Researcher: The target is the antitoxin YefM from Corynebacterium camporealensis: MRTFTLAEASQTDLSDLVSYSEAGEVIALTRNGSTVAEIVPAAEMAQLRRTCKLLHDATLTLGRMATDSGARTELDDVITSLGLNRNELEAELNDELAER

The starting binder is an antibody Fv, numbered sequentially along each chain: VH: QVQLPESGPRLVKPSETLSLTCSVSGESVSNSKLAWTWIRQHPGKGLEWIGNIYSNGVTGYSPSLKTRLTISIDTSKNQFYLRLNSATAADTAVYYCAREIRIEKSILARFFIMDVWGQGTTVTVSS VL: DIVMTQSPLSLPVTPGEPASISCRSSQSLLDNYGYNALDWYLQKPGQSPQLLIYLASNRASGVPDRFSGSGSGTYFTLKISRVEAEDVGVYYCMQHLFVYDTFGQGTKVEIK

A model of the two together, with the target as the first chain:
């Protein structure tokens, strides 16, 4: 991550700020020592939005499983409707838990 | 295995340009998950960050050197360069190049970390 | 300017005993994702620097577990639980949160 004050950012070409972000830096803009904005590539925002939708849909499915005697089948239906595989989702979860 | 030998003149006259080359092997300077860094160490002193360059050519420079400093990359030779104009005796140091690798902790939590260093080359600025 | 201040500057040690080095930043190194952009390096005599700890507390590959990093914000500590003769050299902290990187002055660790 690279942190720019608003003054530093205003003295930097916008194309350079975008180039930092495209190089894989996370660019934070600060006012009075607090982050007020970030510059993020559009493709990464799209990926973040997709991940949030997946988590929202998975949370709804788990909620329905808690209230339904057939909940396991409904989870598999949602996983399939997202074009996903239960084993792949479980592998991703196990990888995330192992990192912690 | 990644290697980063530094090369260039060992003696530079005052007011001339200090020019160094880092020749990268075992890795491409165009790899988008990497960045390339210059550091120096004055005689009997600590480390001083000079600047870096990312694979797309964007640079970050030390404020104390910025007005004299150019860092560039040549993807066809797999090298990156340091130029420091108007050399003085205060520029006498061991110069290191280093590789930065991108570490991804999560979506949007990324950091560049210097994980591989060159052997260093001594440059003396003297008449 | 971001100033990194190490203490002590010289640290004589006895093998088998613990050692502790502190690093203070003039500004917080804690980002808005909860990571501290603070790394530790060791320069052994006659060698190039090598990465020990990244992001305050993560050991680099091949670094023994007797090395540990801790701290957050403006104050950080590197600890060696049991010093070995091979641990001599100069230890540097470095910040990389801002538009330029800054090293501390270094702490020389030597056998007394």
């Amino acid at each position: 991550m690279r942190t720019f004050t608003l003054a530093e950012a205003s003295q930097t070409d916008l194309s350079d700020l975008v180039s930092y972000s495209e190089a894989g830096e996370v660019i934070a803009l600060t006012r009075n020592g607090s982050t007020v904005a970030e510059i993020v590539p559009a493709a990464e925002m799209a990926q973040l939005r997709r991940t949030c939708k997946l988590l929202h849909d998975a949370t709804l499915t788990l909620g329905r499983m808690a209230t339904d005697s057939g909940a396991r089948t409904e989870l598999d239906d949602v996983i399939t409707s997202l074009g996903l595989n239960r084993n792949e989702l479980e592998a991703e979860l196990n990888d995330e838990l192992a990192e912690r | 295995q990644v290697q980063l030998p530094e090369s260039g003149p060992r003696l530079v006259k005052p007011s001339e340009t200090l020019s160094l080359t880092c020749s990268v092997s075992g890795e491409s300077v165009s790899n988008s998950k990497l960045a390339w860094t210059w550091i120096r160490q004055h005689p009997g002193k600590g480390l001083e960050w000079i600047g870096n360059i990312y694979s797309n050519g964007v640079t970050g420079y030390s404020p104390s050197l910025k007005t004299r400093l150019t860092i560039s990359i040549d993807t066809s030779k797999n090298q990156f360069y340091l130029r420091l104009n108007s050399a003085t005796a205060a520029d006498t140091a061991v110069y290191y190049c280093a590789r930065e690798i991108r570490i991804e902790k999560s979506i949007l939590a990324r950091f560049f970390i210097m994980d591989v260093w060159g052997q260093g080359t001594t440059v003396t600025v003297s008449s | 300017d971001i100033v990194m201040t190490q203490s002590p500057l010289s640290l004589p040690v006895t093998p088998g005993e613990p050692a502790s080095i502190s690093c203070r930043s003039s500004q917080s190194l804690l980002d808005n994702y909860g990571y501290n952009a603070l790394d530790w390096y060791l320069q052994k005599p006659g060698q190039s620097p090598q990465l020990l700890i990244y992001l305050a507390s993560n050991r680099a590959s091949g670094v023994p577990d007797r090395f540990s990093g801790s701290g957050s914000g403006t104050y950080f500590t590197l600890k060696i639980s049991r010093v070995e003769a091979e641990d001599v050299g100069v230890y540097y902290c470095m910040q990389h949160l801002f538009v330029y990187d800054t090293f501390g002055q270094g702490t020389k660790v030597e056998i007394k």

Where does it sit?

Modeller: Its light-chain loops meet target M1 to F4, E8, T35 and E38. Heavy-chain CDR-H2 covers target S19 to E25, and CDR-H3 reaches V40, E44 and L48. All structures and outcomes here are computed, not measured. Each mutant is compared with the parent, the best design so far.

Researcher: Heavy-chain T59 hydrogen-bonds through its backbone to target Y20. Would T59→Y hurt binding?

Modeller: No real effect is predicted, so the parent stays. The bond persists, presumably because it needs no particular side chain.

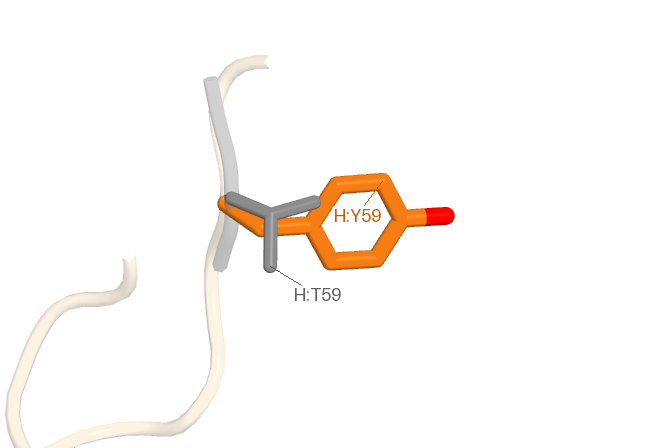
Heavy-chain T59→Y, old side chain gray and new orange; target residues, blue in these close-ups, are too distant to appear. Each close-up shows one of several predicted models, with close polar atoms joined by dashes; the text goes by what most predictions agree on, which may be fewer bonds.

Researcher: Heavy-chain S32, in CDR-H1, grazes target A23. Does S32→G leave binding unchanged?

Modeller: Yes, in the prediction. Glycine is equally peripheral and isn't adopted.

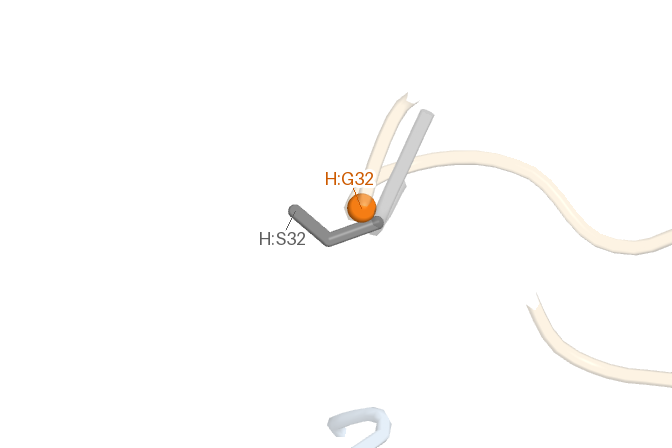
Heavy-chain S32→G, with no target residue near enough to draw.

Researcher: Heavy-chain I107 rests against target L48. Could I107→L cost some grip?

Modeller: No, the modelled grip holds, and the parent stands. Leucine touches target Q47 as well as L48, but the two hydrophobic isomers seem interchangeable here.

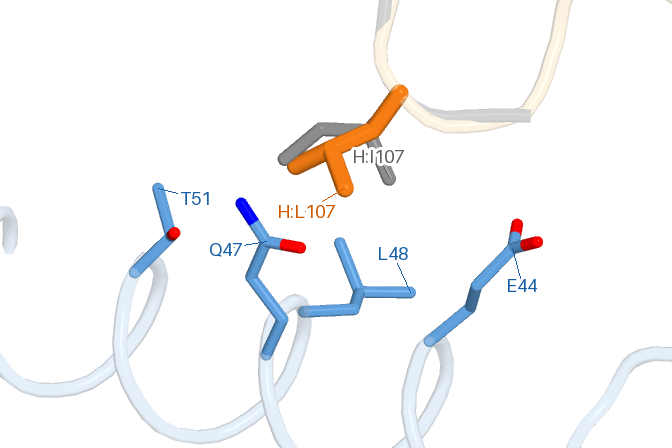
Heavy-chain I107→L beside target E44, Q47, L48 and T51.

Researcher: Heavy-chain F111 only brushes target M1. Should I expect F111→Y to boost binding?

Modeller: Yes, a boost is predicted, and this becomes the parent. Tyrosine packs against M1, which may explain the gain. Elsewhere, heavy-chain I107 picks up target Q47, while some contacts with target G24 and the bond from light-chain N32 to target E38 disappear.

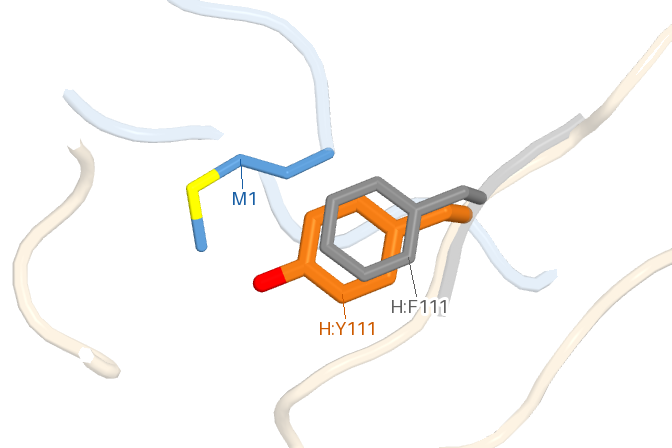
Heavy-chain F111→Y beside target M1.

Researcher: Light-chain N32 lies against target T35. Does N32→L weaken binding?

Modeller: Yes, it's predicted to, so asparagine stays. Leucine hardly reaches target T35 or E38. A hydrophobic side chain probably suits these polar neighbours less well than a small amide.

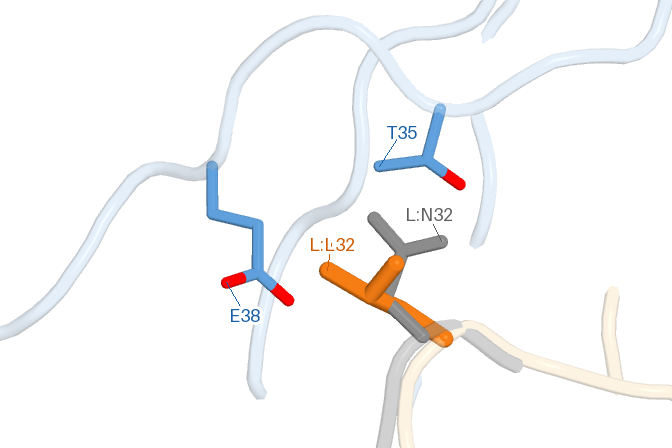
Light-chain N32→L beside target T35 and E38.

Researcher: Heavy-chain L108 touches target V40. Light-chain L97 touches target M1 and bonds to T3 through its backbone. Is heavy-chain L108→I with light-chain L97→H a neutral change?

Modeller: Yes, computed as neutral, and neither is kept. Isoleucine contacts target V26 and V40. Histidine gives up M1 but packs and hydrogen-bonds with T3. The pair's result can't separate their effects.

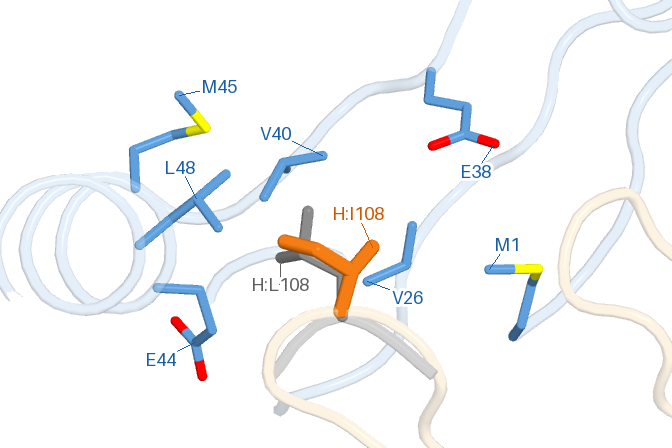
Heavy-chain L108→I among target M1, V26, E38, V40, E44, M45 and L48.

Researcher: Heavy-chain F112 leans on target E25. Would F112→Y hurt?

Modeller: No, I'd expect no real effect, so the parent remains. Tyrosine keeps E25, and both it and heavy-chain R102 bond to the backbone of target A23. Those bonds may merely replace bonds to water.

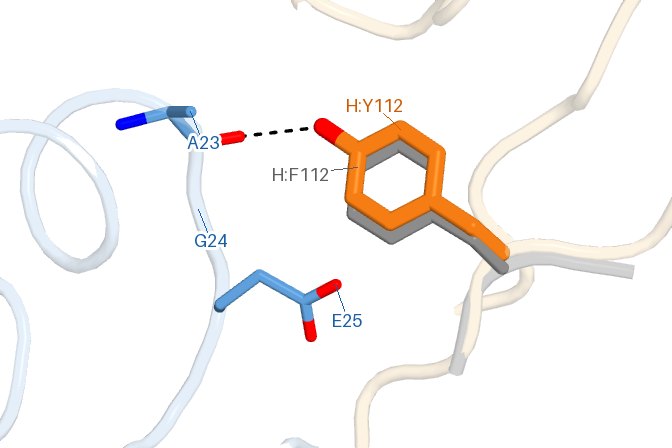
Heavy-chain F112→Y beside target A23, G24 and E25.

Researcher: Does heavy-chain L108→I alone, replacing the leucine against target V40, leave binding unchanged?

Modeller: No, predicted binding goes down, and leucine stays. Isoleucine loses V40 and only skims target V26 and L48, while heavy-chain I107 loses target E44 and Q47. Branching near the backbone may fit this loop poorly. Light-chain H97 may have compensated earlier, though these contacts don't show how.

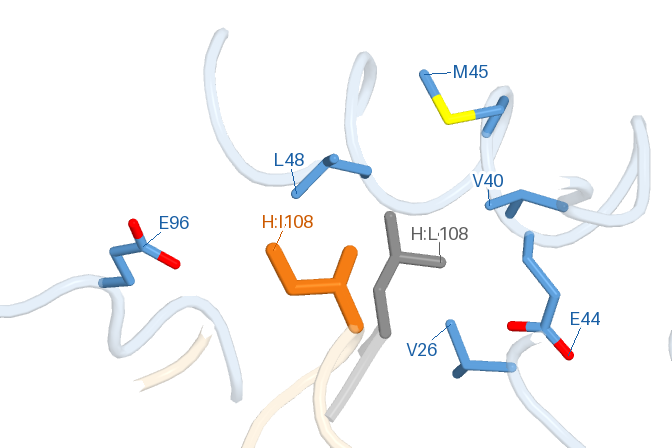
Heavy-chain L108→I among target V26, V40, E44, M45, L48 and E96.

Researcher: Heavy-chain R110 packs and forms a salt bridge with target E44, and pairs backbones with M1. Could R110→K loosen the grip?

Modeller: No, the predicted grip stays as before, as does the parent. Lysine keeps the bridge and backbone bond, suggesting either positive side chain serves.

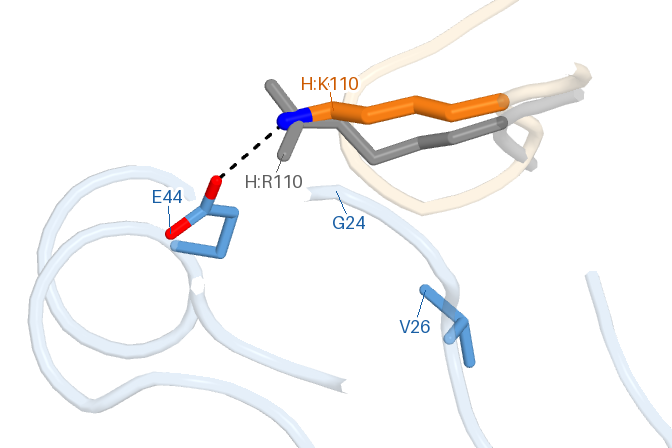
Heavy-chain R110→K beside target G24, V26 and E44.

Researcher: Light-chain V99 sits against target F4 and E8. Should I expect a boost from V99→R?

Modeller: Yes, a boost is likely, and this mutant becomes the parent. Arginine keeps both contacts and adds a salt bridge to E8. Its long stem can pack while its tip gives the carboxylate a polar partner, the probable benefit over valine.

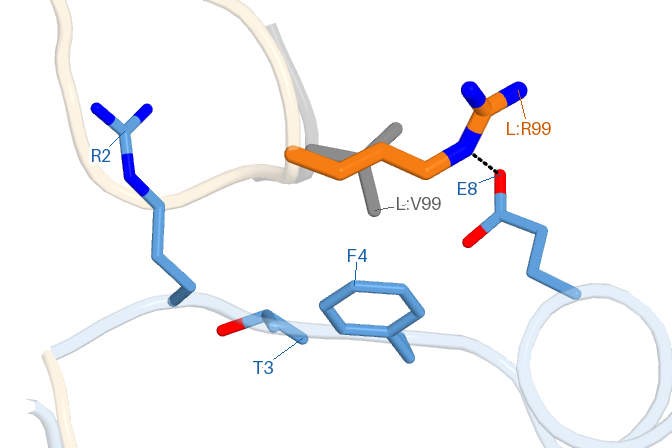
Light-chain V99→R beside target R2, T3, F4 and E8.

Researcher: Light-chain L97 still touches target M1 and bonds to T3. Does L97→F weaken binding?

Modeller: No, predicted binding looks unaffected, and leucine stays. The ring packs against T3 instead of M1, and the backbone bonds survive.

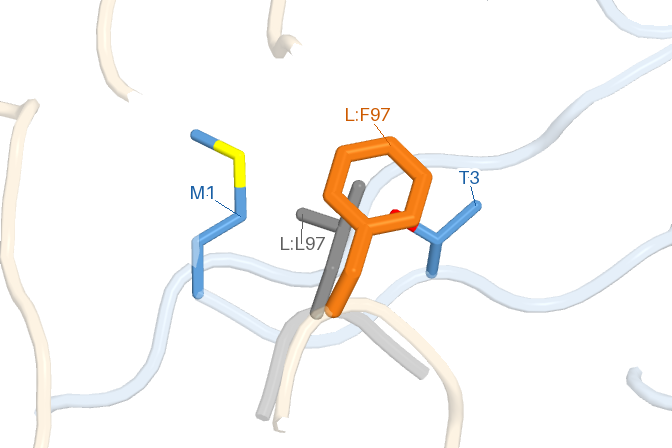
Light-chain L97→F beside target M1 and T3.

Researcher: Is the smaller light-chain L97→S neutral at that same M1 and T3 site?

Modeller: Yes, neutral in the model, leaving the parent in place. Serine retains only the backbone-to-backbone bond with target T3, so side-chain packing seems dispensable here.

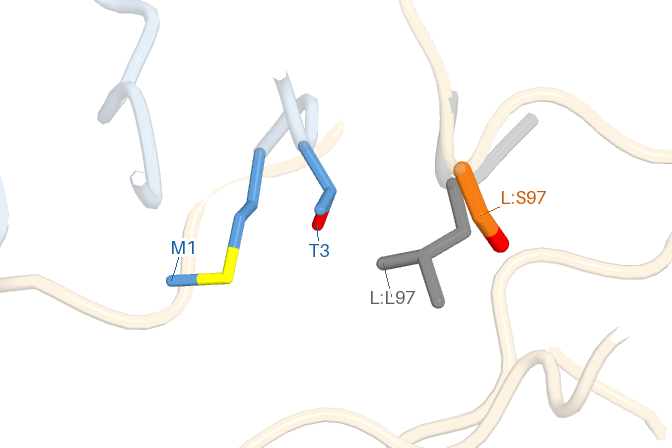
Light-chain L97→S beside target M1 and T3.

Researcher: In this parent, heavy-chain L108 nestles against target V26, V40 and L48. Would L108→Y hurt?

Modeller: Yes, it's predicted to hurt, and is dropped. Tyrosine keeps only V40, and heavy-chain I107 again loses target E44 and Q47. The rigid ring may fit poorly, with too little gained elsewhere to compensate.

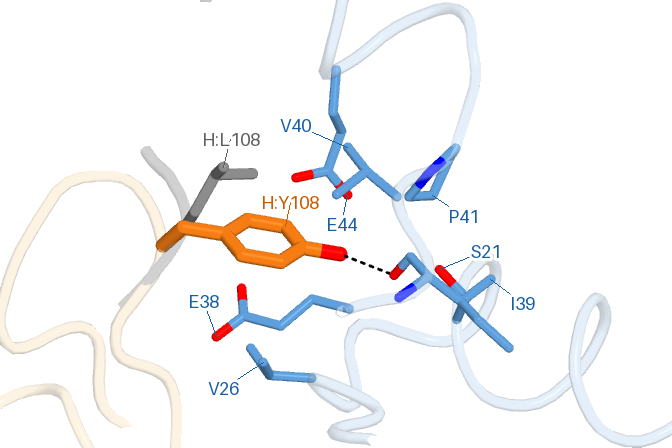
Heavy-chain L108→Y among target S21, V26, E38, I39, V40, P41 and E44.

Researcher: Heavy-chain V58 touches target S19 and Y20, and heavy-chain L108 has those three hydrophobic contacts. Does V58→I with L108→R leave binding unchanged?

Modeller: No, computed binding goes up, and both enter the parent. Isoleucine extends to target D16. Arginine keeps V40, forms salt bridges with target E38 and E44, and bonds to the I39 backbone, although heavy-chain I107 loses its packing. Charge pairing plausibly helps, but neither replacement appears alone, so neither can claim the gain.

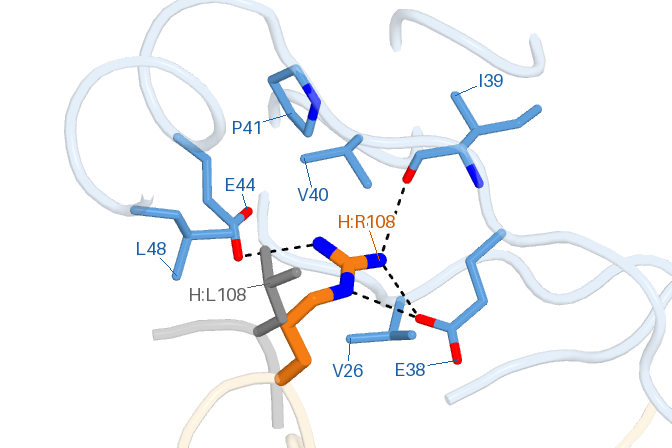
Heavy-chain L108→R among target V26, E38, I39, V40, P41, E44 and L48.

Researcher: Heavy-chain T59 still has its backbone bond to target Y20. Could T59→V cost some grip?

Modeller: No, the grip is predicted to hold, and threonine stays. Valine keeps the bond, as tyrosine does, again suggesting that the backbone does the work.

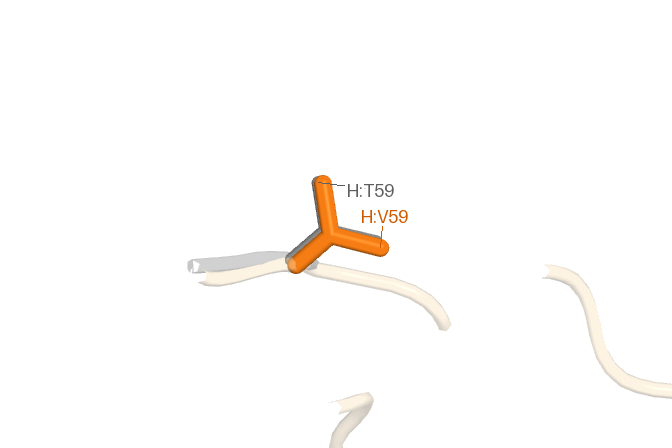
Heavy-chain T59→V, with no target residue in drawing range.

Researcher: Light-chain L97 now packs against target M1 and T3, alongside its backbone bonds. Should I expect L97→G to boost binding?

Modeller: No, expect no change; the parent stands. Even glycine pairs backbones with T3, and light-chain F98 takes up packing there, perhaps covering the loss.

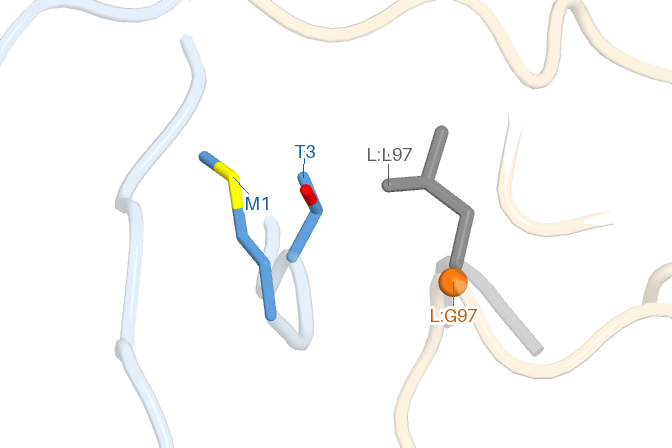
Light-chain L97→G beside target M1 and T3.

Researcher: Light-chain R99 touches target F4 and E8, with a salt bridge to E8. Does R99→Q weaken binding?

Modeller: No, it looks unaffected in the prediction, and arginine is retained. Glutamine keeps both contacts and hydrogen-bonds to E8, so a long polar side chain seems sufficient without the charge.

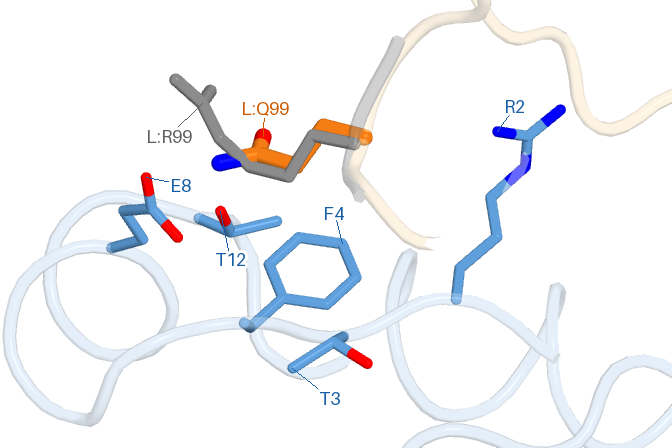
Light-chain R99→Q beside target R2, T3, F4, E8 and T12.

Researcher: Which design is best overall?

Modeller: The one combining heavy-chain V58→I, L108→R and F111→Y with light-chain V99→R. It is predicted to bind far better than the start, with a confidently modelled interface: VH: QVQLPESGPRLVKPSETLSLTCSVSGESVSNSKLAWTWIRQHPGKGLEWIGNIYSNGITGYSPSLKTRLTISIDTSKNQFYLRLNSATAADTAVYYCAREIRIEKSIRARYFIMDVWGQGTTVTVSS VL: DIVMTQSPLSLPVTPGEPASISCRSSQSLLDNYGYNALDWYLQKPGQSPQLLIYLASNRASGVPDRFSGSGSGTYFTLKISRVEAEDVGVYYCMQHLFRYDTFGQGTKVEIK

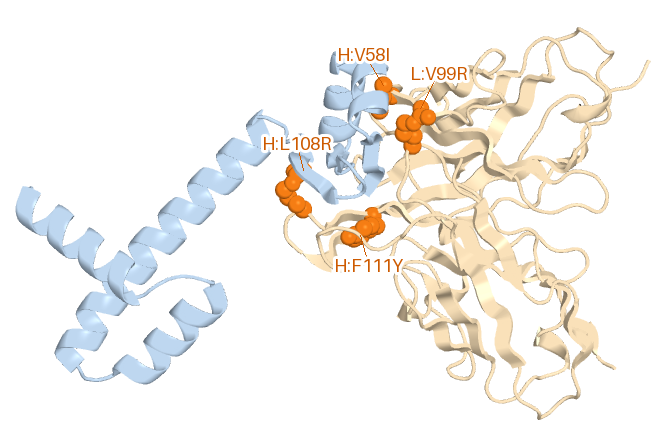
The final complex, target pale blue and binder pale orange, with side chains that differ from the start as orange spheres.

Researcher: What does this target want from a binder?

Modeller: The predictions favor polar partners for its glutamates: arginine or glutamine at light-chain 99 for target E8, and arginine or lysine at heavy-chain 110 for target E44. They favor tyrosine at heavy-chain 111 against target M1 and, as a pair, heavy-chain I58 on the target's D16 to Y20 helix with heavy-chain R108 bridging target E38 and E44.

Heavy-chain Y54 with target E25, light-chain Y33 with target E38, and light-chain D101 with target R2 also carry the modelled interface, though they are never varied. Heavy-chain 59 and light-chain 97 supply backbone bonds and tolerate quite different side chains. The predictions argue against leucine at light-chain 32, and against tyrosine or a lone isoleucine replacement at heavy-chain 108.